Student: The target is a stress-response A/B barrel domain-containing protein from Sphingomonadaceae: MAVVAALGSSIIAGRAIAAGSGGRKQMVHHVFFWMKTPGRWTDVDKLIAGLETLRAIPEIRELRIGVPADTENRSVVDGSYGVSELMVFDTVEDQRRYQDHPIHKRFVESCGELWDRVVVYDSIDV

The starting nanobody, numbered sequentially, is: QVQLVESGGGSAQPGGSLRLSCAVSGSGYIIYEVGWFRQAPGKQRELVARIFAFTGRTNYADSVKGRFTISRDNGWNTVYLQSNSLKPEDSAVYYCNVEALDPGTLPESDYWGQGTQVTVSS

Predicted starting complex, target first:
């Protein structure tokens, strides 16, 4: 993992939340990016760096950034995306605040030319 | 701001080795790519090696494959180029290059050191 911000600095969202059980329903905002130029690895790592900047947005409870895992090929596994983003929010309203946040807008401005397709799955806990 | 200082250059005999270092300092940036480039007199600057910070992939110019290795410490404070089996055609000024994002702005994410001379006797 390559983190070069001030050494020893935690990402702002380092607080652990002890989730009891289903008393509080959170939402997951799960995003998959297809790169405009597949195979241009600098673009993949730049997009990941851009996603790391989103950690400063206070509404985000968790952020996980990934690439397709090298798991067994099965017809139900879609590994054709380049980068994935999983975020947890306490409420749908918090996701909307994230969407409108200046940091998110700067991310889109800086990195939006790197992808040509995005798919989003927003889900709420049961 | 990112600042880069190269070191480890100097003179070598053919077949010798040098280890180049690039000290990376500054705060408020996220590195996604580090490279070593070189430029011989009268030639264009060319890529030698690069490493991608998150995926860990590396690229090498064909002219150095198997002889040069790019690496870094765990904190990305120092990036290295281990240069083995040196040839006279490896003589050049070597530059460290970092591509990074500043979370606040980011039109110019490209940072360069001042360079370190490598001279391999013919």
């Amino acid at each position: 993992m390559a983190v070069v911000a001030a050494l020893g600095s935690s990402i702002i969202a380092g607080r652990a939340i002890a989730a009891g059980s289903g008393g509080r329903k959170q939402m997951v905002h799960h995003v998959f990016f297809w790169m405009k130029t597949p195979g241009r690895w600098t673009d993949v790592d730049k997009l990941i760096a851009g996603l790391e900047t989103l950690r400063a947005i206070p509404e985000i409870r968790e952020l996980r950034i990934g690439v397709p895992a090298d798991t067994e090929n099965r017809s139900v596994v879609d590994g054709s995306y380049g980068v994935s983003e999983l975020m947890v929010f306490d409420t749908v309203e918090d996701q909307r605040r994230y969407q409108d946040h200046p940091i998110h807008k700067r991310f889109v401005e800086s990195c939006g030319e790197l992808w040509d397709r995005v798919v989003v799955y927003d889900s709420i806990d049961v | 701001q990112v600042q880069l200082v190269e070191s480890g250059g100097g003179s070598a005999q053919p077949g010798g080795s040098l280890r180049l270092s690039c000290a990376v300092s500054g705060s408020g940036y996220i590195i996604y790519e580090v490279g070593w480039f070189r430029q011989a007199p009268g030639k264009q600057r060319e890529l030698v090696a690069r490493i991608f910070a998150f995926t860990g992939r590396t690229n090498y110019a064909d002219s150095v494959k198997g002889r040069f290795t790019i690496s870094r410490d765990n904190g990305w404070n120092t990036v290295y180029l281990q240069s083995n089996s040196l040839k006279p055609e490896d003589s050049a000024v070597y530059y460290c290059n970092v591509e990074a994002l500043d979370p606040g702005t980011l039109p110019e994410s490209d940072y360069w050191g001042q360079g370190t001379q490598v001279t391999v006797s013919s």

Tutor: Every structure and effect on binding here is computed rather than measured.

Student: What would you expect Y29->Q, in the binder's CDR1, to do to binding, if anything?

Tutor: Probably strengthen it, so Q29 enters the running best. Neither side chain touches the target steadily, which suggests an indirect effect. In CDR3, L106 gains contact with the target's T53 and F107, and E108 with its K46.

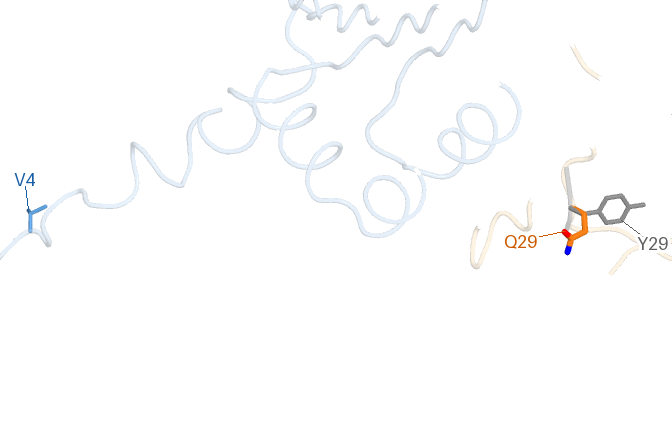
Y29->Q and target V4, with the old side chain gray, the new one orange and the target blue. Each close-up shows one of several predicted models, with close polar atoms joined by dashes; the text follows the consensus of the predictions, so the two can differ.

Student: Should I expect Y32->F, also in CDR1, to leave binding intact or change it?

Tutor: Change it for the worse, by prediction, so Y32 stays. Both rings lie against the target's D45, K46 and A49, so the contacts don't explain why losing the hydroxyl matters.

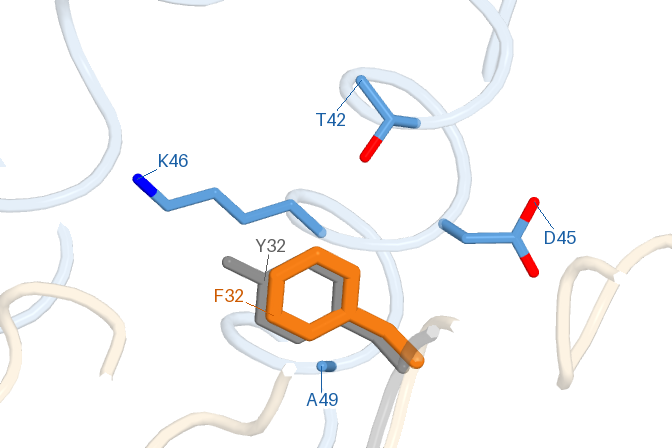
Y32->F with target T42, D45, K46 and A49.

Student: Is binding preserved, improved or reduced following L106->V in CDR3?

Tutor: Preserved, in the prediction, and the running best is unchanged. The binder shifts, and the shorter valine keeps the target's R106 and S110 but loses T53, F107 and a backbone hydrogen bond to S110. Those extra contacts seem dispensable.

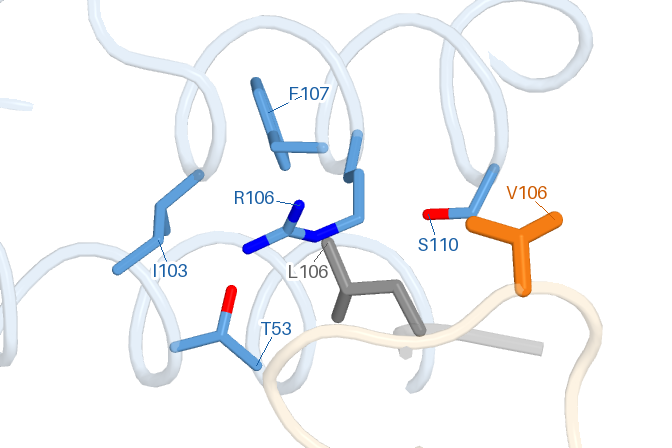
L106->V with target T53, I103, R106, F107 and S110.

Student: With T105->M next door, would you call the binder stronger or weaker?

Tutor: Neither; predicted binding is comparable, and T105 stays. Threonine only grazes the target's R106, and methionine finds no steady partner. As the binder moves, its G104 loses a backbone hydrogen bond to that arginine and its L106 leaves the target's T53 and F107, at no evident cost.

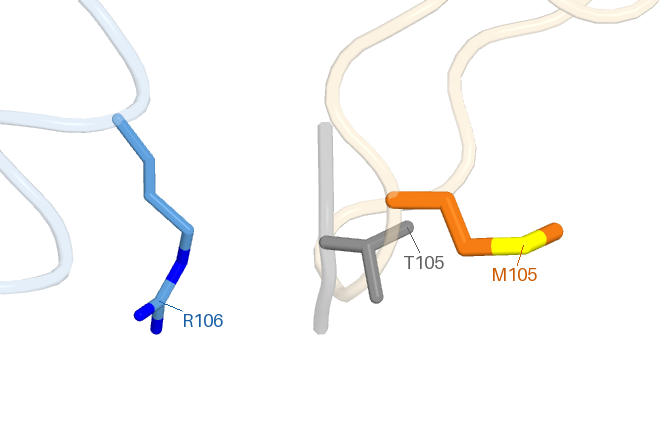
T105->M with target R106.

Student: What should R57->Y, in CDR2, do to binding?

Tutor: Probably weaken it greatly, so R57 stays. Both residues rest against the target's W41, but the binder repositions. Perhaps a flexible, positive side chain suits the tryptophan better than a rigid ring, though the contacts alone don't settle it.

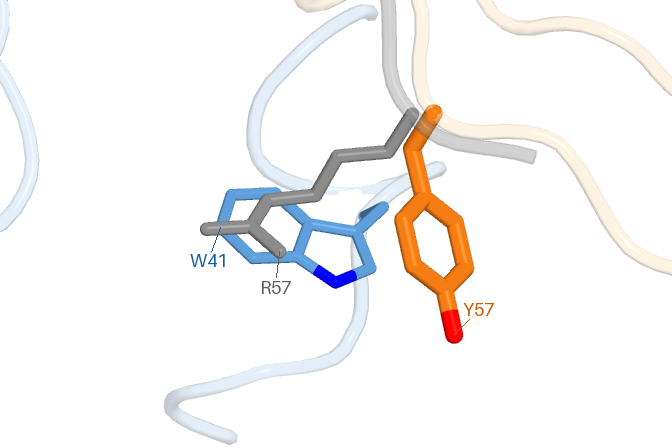
R57->Y with target W41.

Student: Does Y32->D leave binding intact or change it?

Tutor: It changes predicted binding much for the worse and is dropped. Aspartate trades the ring's contacts with the target's D45, K46 and A49 for a salt bridge to K46. In the altered pose, the binder's E99 also pairs with K46, and L101 and P103 gain contacts. But its E33 loses a hydrogen bond to the target's T42, its F52 leaves W41, and its F54 no longer packs against D45. Charge pairing apparently cannot replace the ring's coverage of this helix.

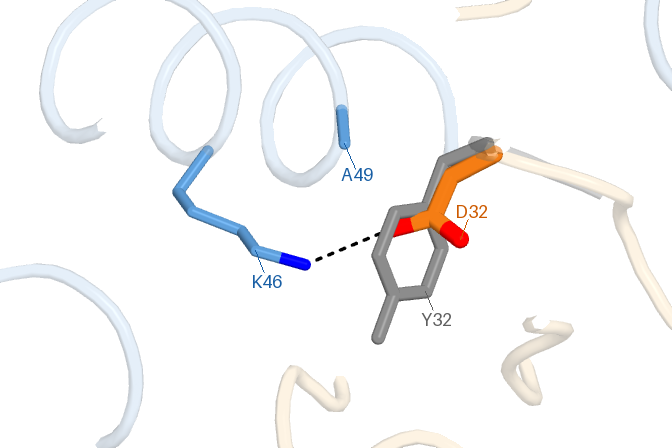
Y32->D with target K46 and A49, the old binder overlaid on the new pose.

Student: Is binding preserved, improved or reduced after P103->F in CDR3?

Tutor: Predicted to be preserved, and P103 stays. Proline and phenylalanine both touch the target's T53, so the larger ring finds no additional partner.

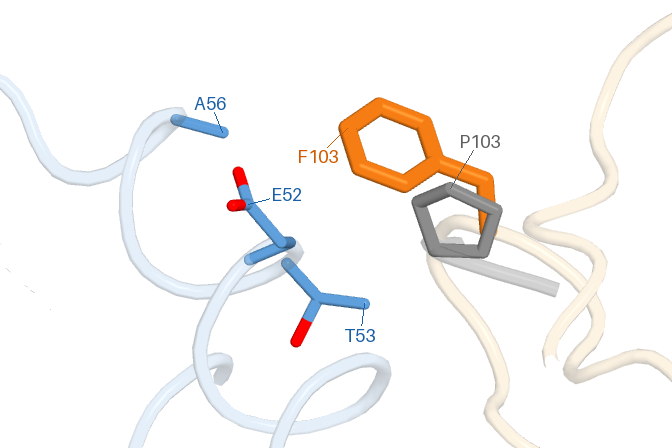
P103->F with target E52, T53 and A56.

Student: Would F52->G, in CDR2, make a stronger or weaker binder?

Tutor: Stronger, as modelled, and G52 joins the running best. Phenylalanine lies against the target's W41, T42 and D45, whereas glycine just brushes D45. The binder resettles, bringing its N59 against W41, although E33 and G104 lose their hydrogen bonds and L101 leaves the target's K46. I infer that the ring obstructs a better fit.

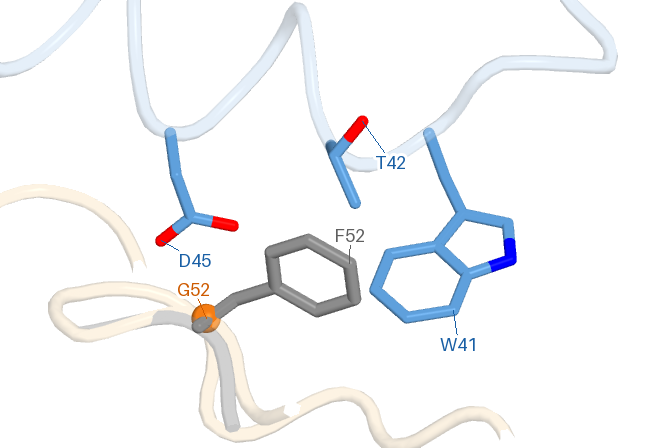
F52->G with target W41, T42 and D45.

Student: What do you expect from E108->D in CDR3?

Tutor: Probably no effect on binding, so E108 stays. Both acids touch the target's K46 and form a salt bridge with it. The flexible lysine can presumably accommodate either length.

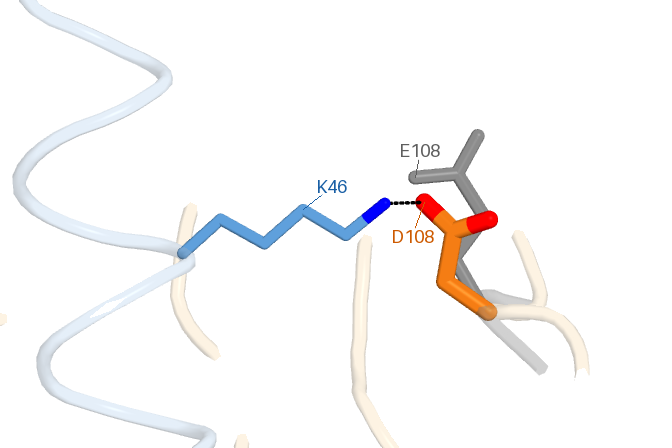
E108->D with target K46.

Student: Should R50->H, in CDR2, leave binding intact?

Tutor: Yes, by prediction, and the running best keeps R50. Histidine meets the target's W41 just as arginine does, perhaps because both offer a flat group to the tryptophan.

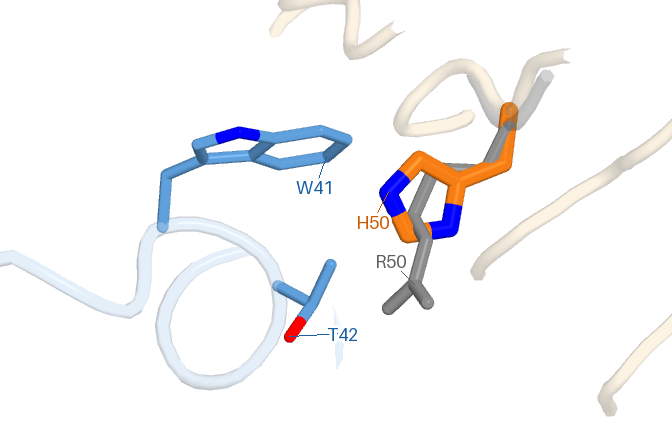
R50->H with target W41 and T42.

Student: Is binding preserved, improved or reduced with L106->Y?

Tutor: Preserved, computationally, so L106 stays. In this design leucine touches only the target's R106, while tyrosine also reaches E109 and S110. As with valine, changing the contacts here makes little difference.

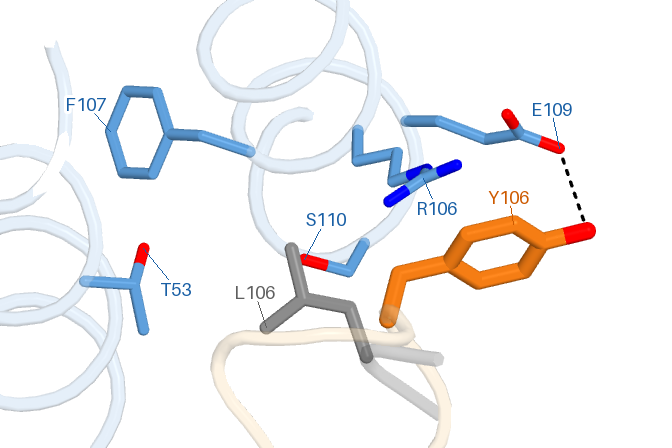
L106->Y with target T53, R106, F107, E109 and S110.

Student: Would E33->V, in CDR1, give a stronger or weaker binder?

Tutor: A stronger one is predicted, and V33 is carried forward. Glutamate, no longer hydrogen-bonded to the target's T42, simply rests against it, as does valine. A compact nonpolar group may fit better and avoids placing an acid near the target's D45. The binder's N59 also gains a hydrogen bond to the target's W41.

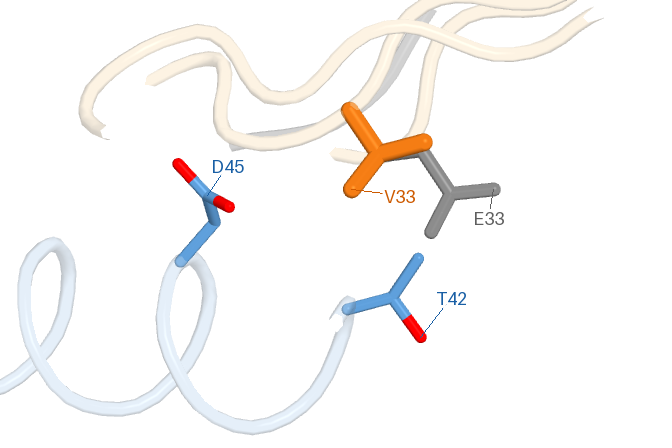
E33->V with target T42 and D45.

Student: What would Y32->F do to binding in this running best?

Tutor: Probably nothing, and Y32 stays. Either ring again covers the target's D45, K46 and A49. The same substitution is unfavorable before G52 and V33 are in place, so the hydroxyl's value may depend on its surroundings.

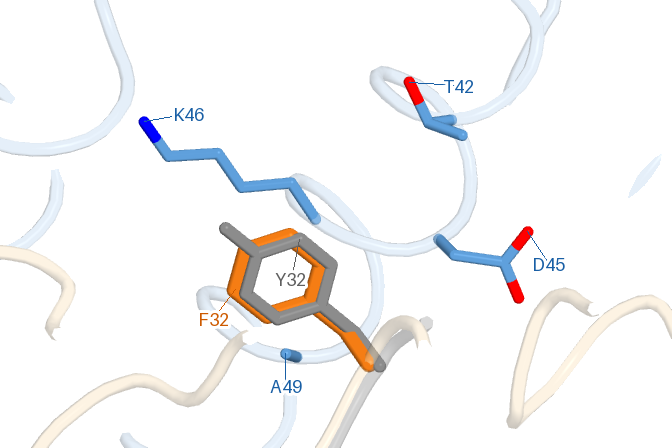
Y32->F with target T42, D45, K46 and A49.

Student: Should I expect V33->Q to change binding?

Tutor: Yes, for the worse in the prediction, so V33 remains. Glutamine still touches the target's T42. Since both it and glutamate trail valine, charge is unlikely to be the whole story: length or polarity probably counts too.

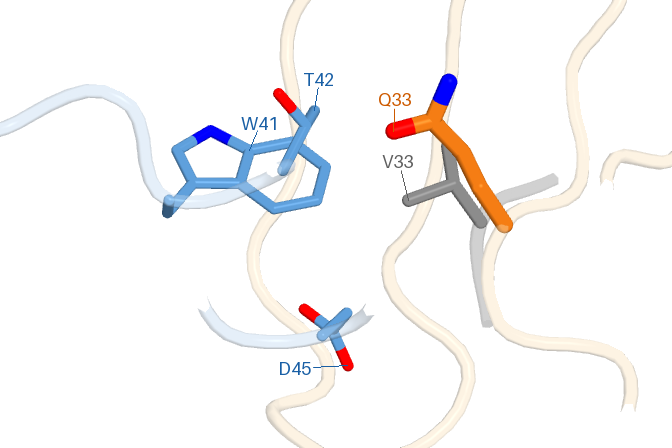
V33->Q with target W41, T42 and D45.

Student: Is binding preserved, improved or reduced following G52->Y?

Tutor: Sharply reduced, as modelled, so G52 stays. Glycine skims the target's W41 and D45, while tyrosine presses against both and T42. Meanwhile the binder's R50 loses contact with W41, its N59 loses the hydrogen bond to it, and its F54 stops packing against D45. As with phenylalanine, a ring here seems to gain contacts at its neighbors' expense.

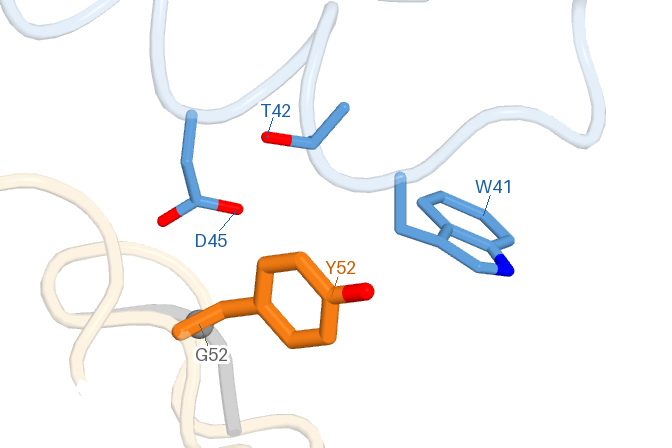
G52->Y with target W41, T42 and D45.

Student: With N59->H in CDR2, is the binder stronger or weaker?

Tutor: Neither; expected binding is comparable, and N59 is kept. Histidine stays against the target's W41 without asparagine's hydrogen bond. That bond therefore looks optional, and may not explain the benefit of V33.

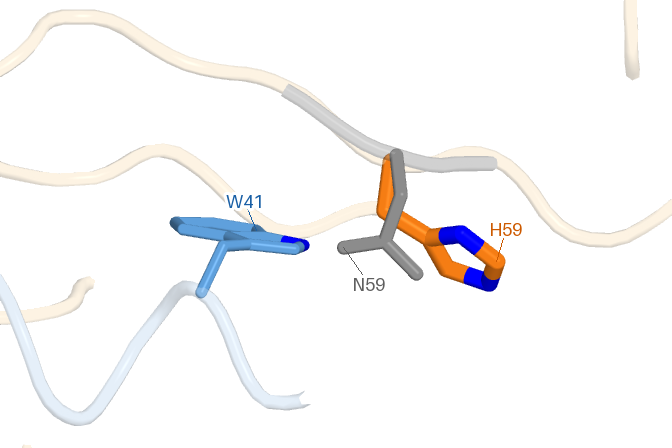
N59->H with target W41.

Student: What would A53->S, in CDR2, do to binding?

Tutor: Probably nothing, so A53 stays. This position hydrogen-bonds to the target's D45 through its backbone, which serine offers just as well.

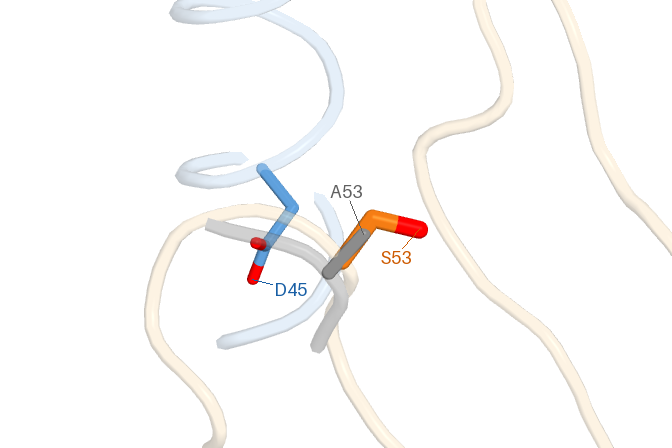
A53->S with target D45.

Student: Which design is best overall, and what does this target want?

Tutor: The design with Y29->Q, F52->G and E33->V has a confidently modelled interface and is predicted to bind far better than the start: QVQLVESGGGSAQPGGSLRLSCAVSGSGQIIYVVGWFRQAPGKQRELVARIGAFTGRTNYADSVKGRFTISRDNGWNTVYLQSNSLKPEDSAVYYCNVEALDPGTLPESDYWGQGTQVTVSS

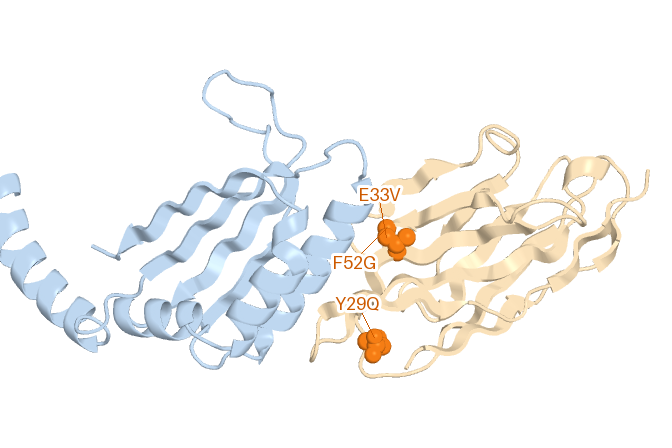
The final complex, with the target pale blue, the binder pale orange and substituted side chains as orange spheres.

Tutor: The predictions favor a binder that fits closely along the target's helix from W41 to T53. The target's D45 takes hydrogen bonds from the backbone of binder residues 53 to 55 and from T55's side chain. The binder's F54 covers the target's D45, I48, A49 and E52, with I30 and L101 also meeting A49, although these three and T55 are never varied.

On the binder, the predictions favor an aromatic ring at 32, with tyrosine the safer choice, compact valine at 33, and glycine at 52, which seems to let R50, R57 and N59 gather around the target's W41. Glutamine is preferred to tyrosine at 29, apparently indirectly. Either acid at 108 pairs with the target's K46, and positions 50, 53, 59, 103, 105 and 106 tolerate the substitutions tried.

They disfavor aromatic bulk at 52, tyrosine at 57, aspartate at 32 and long polar side chains at 33. An added contact or salt bridge is not reliably a gain, especially when it disturbs the fit around the target's W41 and D45.